Substitutions in a minibinder against a molybdopterin synthase sulfur carrier subunit

The starting design is a 79-residue minibinder that lays its first helix across strands and loops of its target, the molybdopterin synthase sulfur carrier subunit from a Saprospirales bacterium. Every structure and every change in binding described here is a prediction, not a measurement.

Target sequence: MINIKYFGIAKEIVGNDVAFIESSTISVADLRQRMNEQYKAFKQIKGYMVAVNQEYAIDSQIINADDEVAIIPPVSGG

Starting binder sequence: SLLNRKKNEGLTKEERKEKLREEIHVIAKVLISKDKQEGVPKSEWEEIVVYLLVGGSAGYIDPLSRREVAEIVRPLINQ

Predicted starting complex, target first:
Amino acid sequence: MINIKYFGIAKEIVGNDVAFIESSTISVADLRQRMNEQYKAFKQIKGYMVAVNQEYAIDSQIINADDEVAIIPPVSGG
Amino acid sequence: SLLNRKKNEGLTKEERKEKLREEIHVIAKVLISKDKQEGVPKSEWEEIVVYLLVGGSAGYIDPLSRREVAEIVRPLINQ
């Protein structure tokens, strides 16, 4: 199970600080697409970062089961 | 802003400050890792990370000062 922690405005969009995805593996890019499809407001966040196990992750990186994922919008808020 | 202060019902200023420190600690680790992966010289990491946390368009983030944010970031760089 992939654990997602949302920061800043992402918490407001999702309505929760955390979520869990039952998945064997997905890429960071796949996660972005899923979030943007589930929450249209995510498309309005320019440049949010994805981190895997507290390290910045590029889109091609694979997220495994039991990984911790952080969704971090830009500090500017806007 | 990135560092959300909404929905802190029932929390004192000190409790909000501690929750914010916990979030900044995580975000700082991620930002440091990004600088490292991108080949940014280590001597620049503290300034860049503190700037992004405090000095972006959101400005000074109550209740933490720039100095307090720097105190969180600096030890992480030296680990």

Along that helix, binder residues V26, I27, V30 and L31 cover a largely hydrophobic surface that includes target F7, M49, A51 and I72. At one end, binder E23 forms a salt bridge with target K11. Toward the other, binder K29, S33, K34 and Q37 meet the target loop running from Q54 to Y56. Each step makes a substitution in the baseline, meaning the best design so far, and is judged against it.

What happens when V30Q puts a glutamine in the binder's first helix? The substitution is predicted to be strongly deleterious and is dropped. The valine nestles among target M49, A51, Q54, Y56 and I72, whereas the variant cannot be placed reliably on the target. A longer, polar side chain probably struggles to fit this site and find hydrogen-bond partners there.

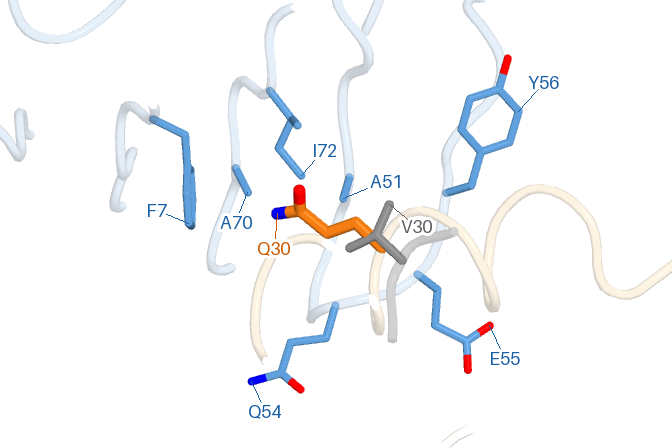
V30Q is overlaid on the baseline pose, with the old side chain in gray, the new one in orange and target residues, including A51, Y56 and I72, in blue. Only one of the repeated predictions is pictured each time, with dashes for its possible hydrogen bonds; the description keeps to bonds found in a majority of the models.

How does K29G, which removes the neighboring side chain, affect the design? Predicted affinity is much lower, so the lysine stays. Binder K29 makes a hydrogen bond to target Q54, and with glycine no dependable binding arrangement emerges. Glycine cannot supply that side-chain bond and also tends to destabilize helices, and either effect could contribute.

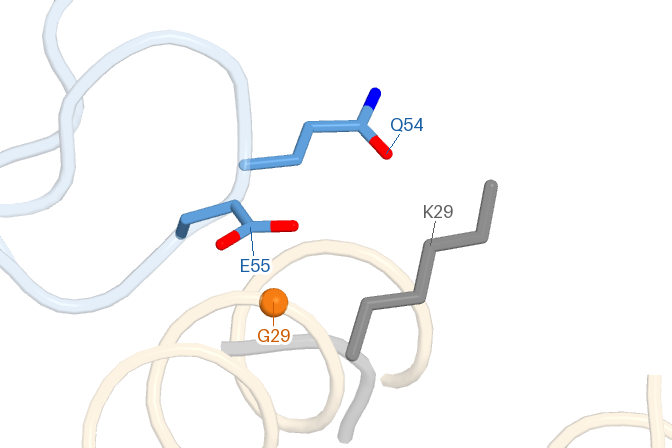
K29G is superimposed on the baseline pose beside target Q54 and E55.

What does Q37L do, farther along the same helix? It is predicted to impair binding severely and is not kept. Binder Q37 hydrogen-bonds to the backbone of target Y56. The variant's position is uncertain, but a leucine side chain has no polar group, so losing that bond is a plausible cause.

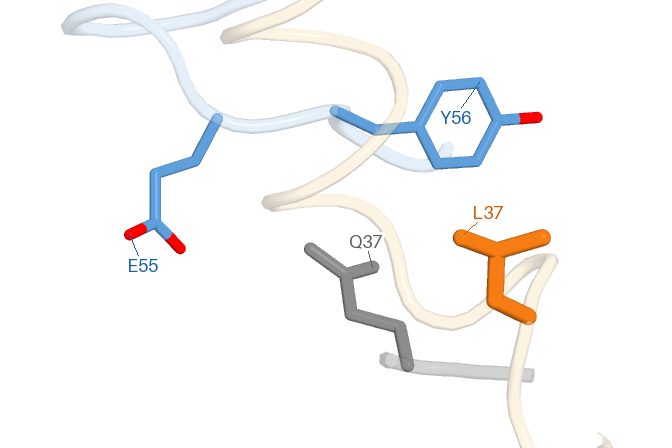
Q37L is laid onto the baseline pose with target E55 and Y56.

How does the binder fare with V30L, an exchange of one aliphatic side chain for another? It is expected to be a weaker binder, and the baseline stands. The valine's fit against target A51, I72 and their neighbors gives way to an uncertain placement. Leucine is still hydrophobic, which suggests that size and shape also matter here.

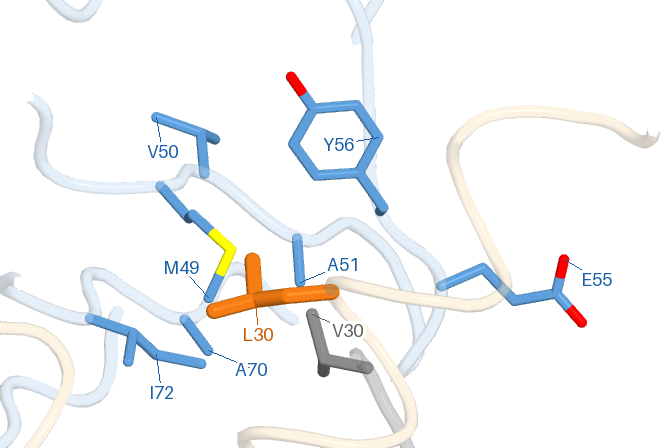
V30L is overlaid on the baseline pose among target M49, A51, Y56 and I72.

What if the same position takes a ring, as in V30H? Predicted affinity falls far below that of the baseline, which keeps its valine. No trustworthy pose shows where the histidine goes. Its rigid, polar ring is probably a poor match for the space that valine fills between target A51, Y56 and I72.

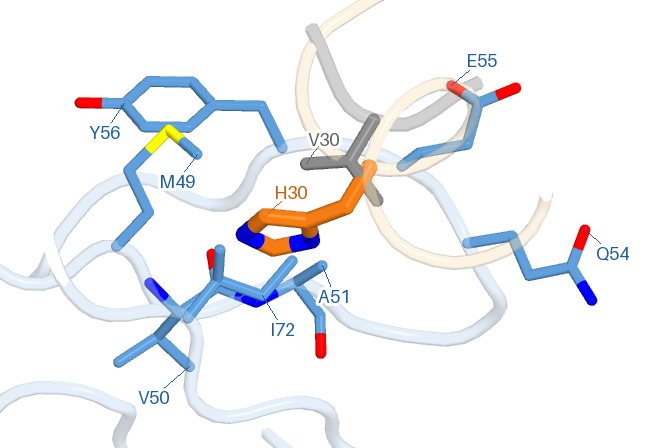
V30H is set on the baseline pose near target M49, A51, Q54, Y56 and I72.

What follows from K34N, one helical turn farther on? The modelled interface deteriorates sharply, and the substitution is discarded. Binder K34 lies against target Y56, while the asparagine variant has no well-defined placement. Lysine's long chain can stretch along an aromatic ring, and asparagine may be too short to do so, besides being less suited to a helix.

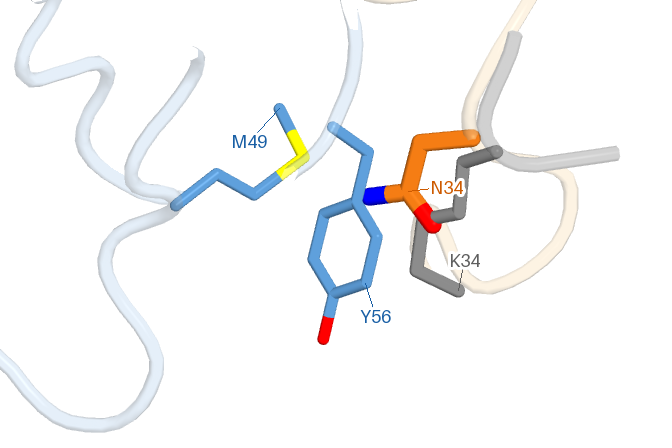
K34N is shown with target M49 and Y56.

How does the design respond when L31K adds a positive charge to the first helix? The change is predicted to be highly deleterious, so leucine remains. Binder L31 touches target M49, and the lysine variant cannot be positioned with confidence. A charged group beside methionine would probably shed water without gaining a compensating partner.

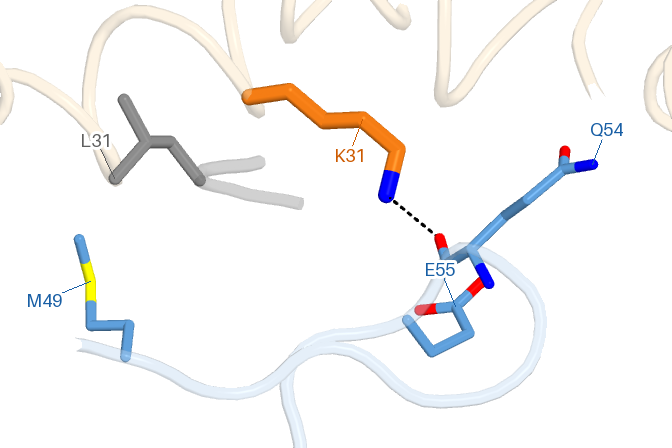
L31K appears with target M49, Q54 and E55.

What is the effect of K29I, which trades a charged side chain for a branched hydrocarbon? It is predicted to impair binding and is set aside. The variant's pose is unresolved, but isoleucine cannot reproduce the lysine's hydrogen bond to target Q54. Together with the glycine result, this suggests that position 29 benefits from a long, polar side chain.

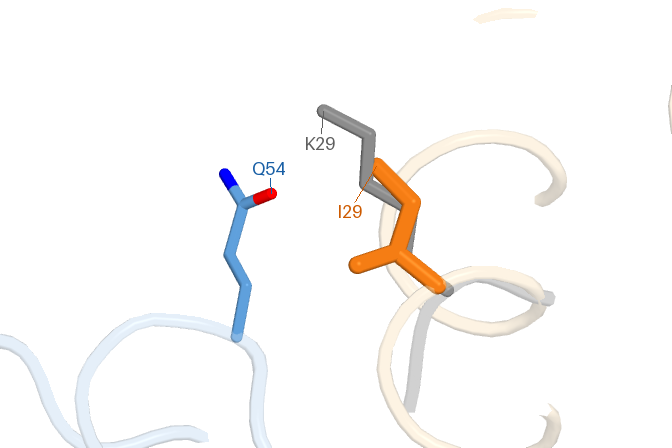
K29I is superimposed on the baseline pose next to target Q54.

What comes of E23Y, earlier in the first helix? Predicted affinity is lower, and the glutamate is retained. Binder E23 rests against target F7 and pairs with target K11, whereas the tyrosine's contacts cannot be assigned reliably. An aromatic ring could in principle suit F7, but it cannot replace the salt bridge, which may explain the loss.

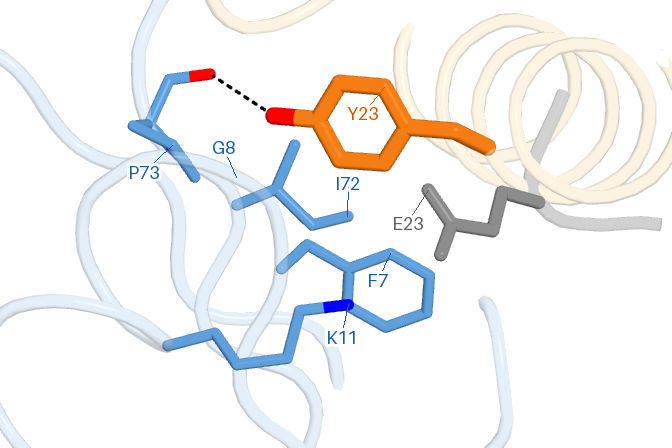
E23Y is shown near target F7, G8, K11, I72 and P73.

How does A58E, in the binder's second helix, compare with the baseline? It is predicted to be neutral and is not carried forward. The binder shifts on the target, but neither alanine nor glutamate makes a persistent contact with it. The added charge presumably lies too far from the interface to matter much.

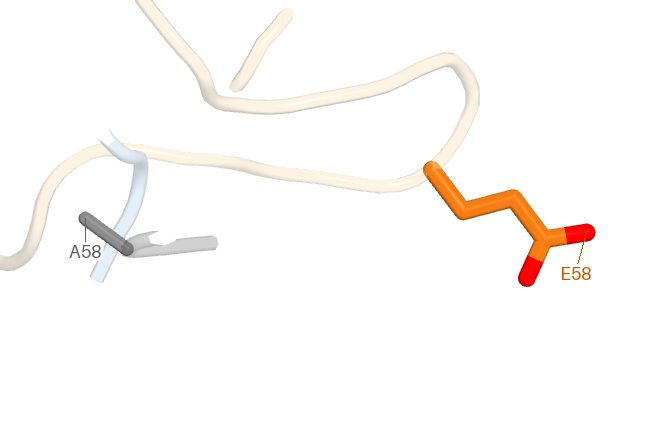
A58E is shown with the old binder laid onto the new pose and no target residue near enough to draw.

What does I27Q bring, back in the first helix? This variant is expected to be a much weaker binder, leaving the starting design as the baseline. Binder I27 sits against target F7 and I72, and no reliable pose is found once it is replaced. Those nonpolar partners probably offer nothing to satisfy glutamine's amide.

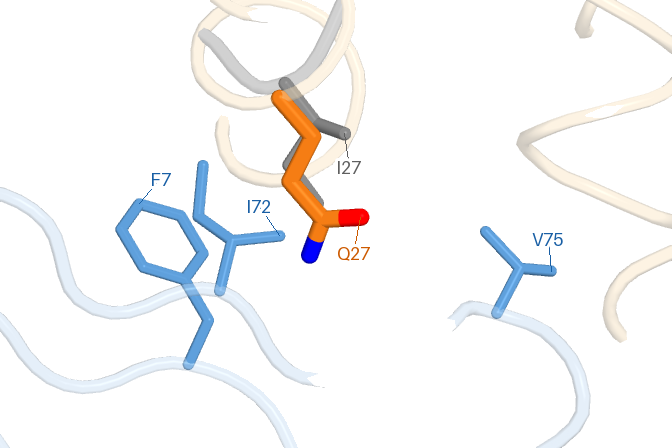
I27Q is overlaid on the baseline pose with target F7, I72 and V75.

What happens when L52F places an aromatic ring in the second helix? The modelled interface improves, and L52F joins the baseline. The leucine only grazes target V75, but in a shifted pose the phenylalanine lies against target M49, I72, P74 and V75. The broader side chain appears to cover hydrophobic surface that leucine leaves open, drawing the second helix into the interface.

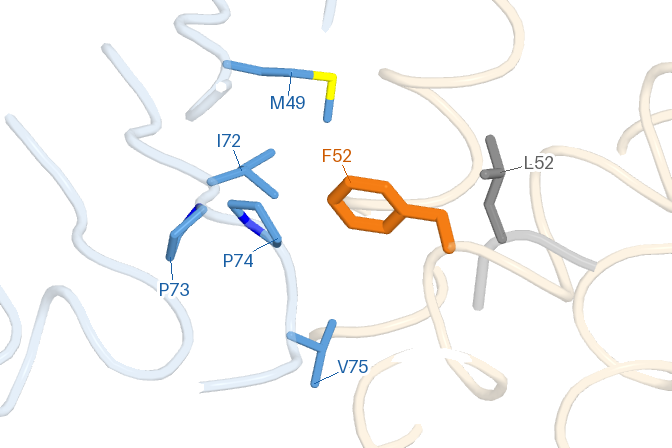
L52F is shown among target M49, I72, P73, P74 and V75.

How does this baseline respond to Q37M in the first helix? Predicted affinity drops steeply, so glutamine stays. Its hydrogen bond to the backbone of target Y56 is unavailable to the methionine side chain, and the variant's placement is doubtful. Flexible methionine and branched leucine both fare badly, pointing to the amide as the useful feature.

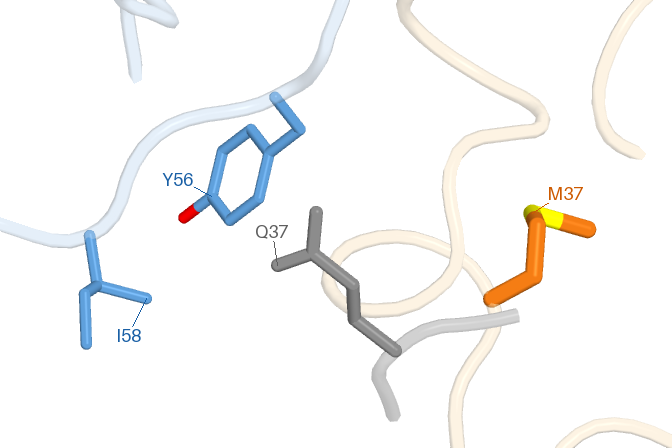
Q37M is laid onto the baseline pose beside target Y56 and I58.

What does V30L do now that the binder carries F52? It is predicted to be strongly deleterious and is again left out. In this baseline the valine contacts target A51, Q54, Y56 and I72, while the leucine variant has no clear pose. The site seems to favor the more compact side chain with either residue at binder position 52.

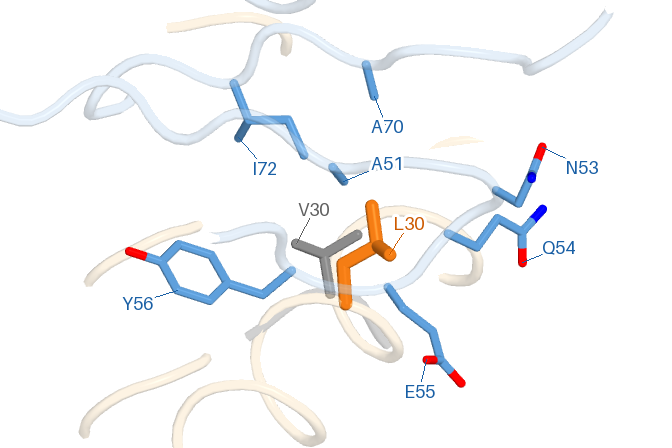
V30L is superimposed on the baseline pose near target A51, Q54, Y56 and I72.

What results from K7E, a charge reversal in a loop near the binder's N terminus? It is predicted to improve binding, and the baseline becomes K7E+L52F. The lysine has no lasting contact with the target, whereas the glutamate leans against target K11 and forms a salt bridge with it. The pose shifts, and binder L2 gains a backbone hydrogen bond to target K11 and a contact with target V75. Binder E7 also comes near the like-charged target D17, but the gains apparently outweigh any repulsion.

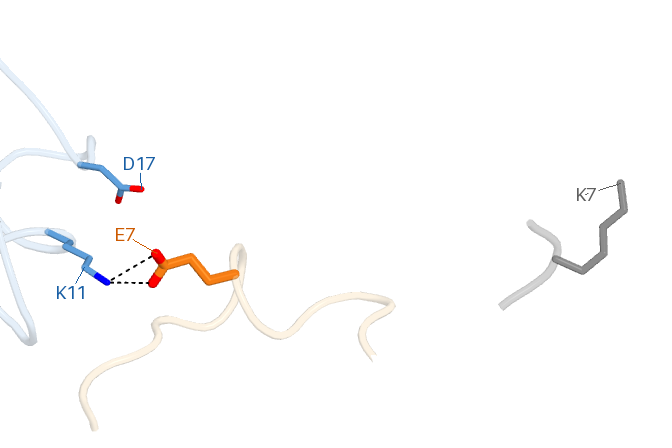
K7E is shown with target K11 and D17, with the old binder laid onto the new pose.

How does V30W, bringing tryptophan into the first helix, turn out? The variant is expected to be a far weaker binder and is not adopted. It cannot be placed with any certainty, and the indole is probably too bulky for the valine's niche among target A51, Q54, Y56 and I72. Glutamine, leucine, histidine and tryptophan differ in polarity but are all larger than valine, so limited room would account for each result.

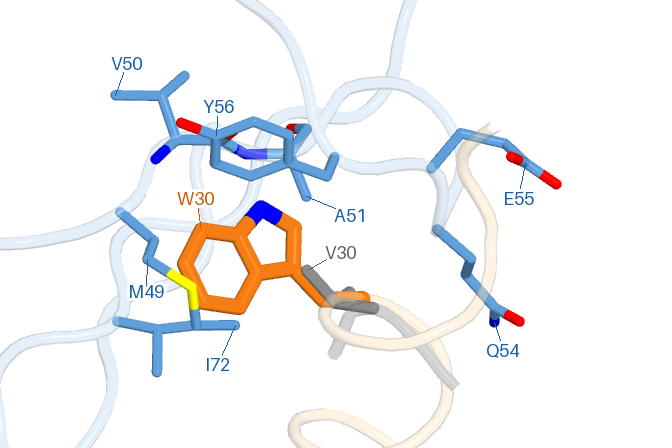
V30W is set on the baseline pose among target M49, A51, Q54, Y56 and I72.

What if K34M removes a charge from the first helix while keeping a long side chain? Predicted affinity is much lower, and the baseline is unchanged. Methionine still touches target Y56, as lysine does, although binder F52 loses its contact with target I72. These contacts do not fully explain so large a drop. Since asparagine also fares poorly here, the positive charge may matter, perhaps through attraction to the tyrosine ring.

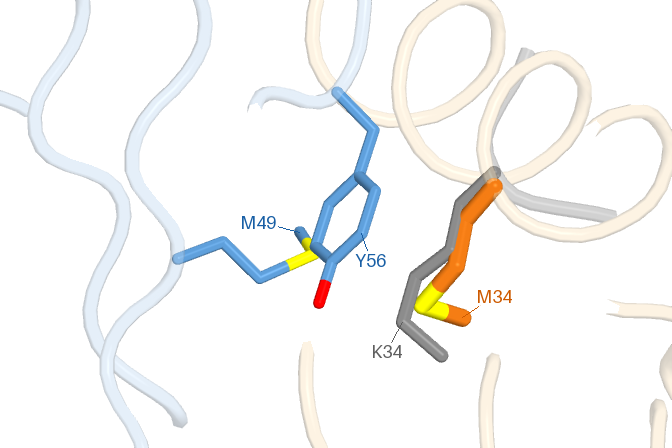
K34M appears beside target M49 and Y56.

What is the effect of G56Y, which adds a side chain to the second helix? The modelled interface improves greatly, and the substitution is kept. The glycine makes no sustained contact, while the new binder Y56 lies against target F7, G8 and V75 and hydrogen-bonds to the backbone of G8. As the pose shifts, binder Y60 gains a hydrogen bond to target K11, binder L2 loses its contacts with target K11 and V75, and binder F52 leaves target P74. Tyrosine probably suits this spot because it can both cover nonpolar surface and bond to exposed backbone, and replacing glycine may also steady the helix.

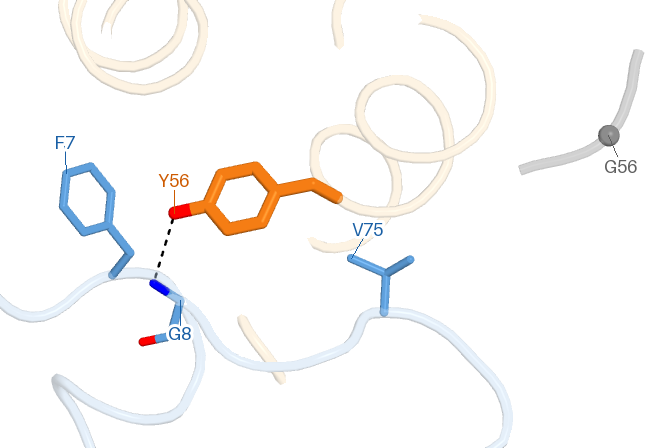
G56Y is shown with target F7, G8 and V75, with the old binder laid onto the new pose.

The best design overall is K7E+L52F+G56Y, which is expected to be a much stronger binder than the starting design.

Final binder sequence: SLLNRKENEGLTKEERKEKLREEIHVIAKVLISKDKQEGVPKSEWEEIVVYFLVGYSAGYIDPLSRREVAEIVRPLINQ

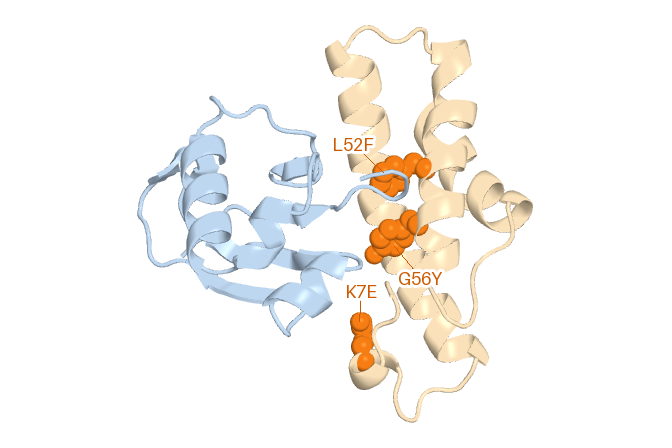
The whole final complex is shown with the target in pale blue, the binder in pale orange and the side chains that differ from the start as orange spheres.

Against this target, the predictions favor a first helix with a closely fitted hydrophobic center: binder V26 and I27 on target F7, binder L31 on target M49, and a compact valine at position 30 beside target A51 and I72. Around that center, they favor long polar or charged side chains, with binder E23 paired with target K11, binder K29 bonded to target Q54, and binder K34 and Q37 engaging target Y56. They also favor aromatic residues on the second helix, phenylalanine at 52 toward target M49, I72 and V75 and tyrosine at 56 toward target F7 and G8, along with a glutamate at binder position 7 to meet target K11. The changes to avoid, by these predictions, are enlarging binder position 30, making 27 or 31 polar, and removing the charge or hydrogen-bonding group at 23, 29, 34 or 37.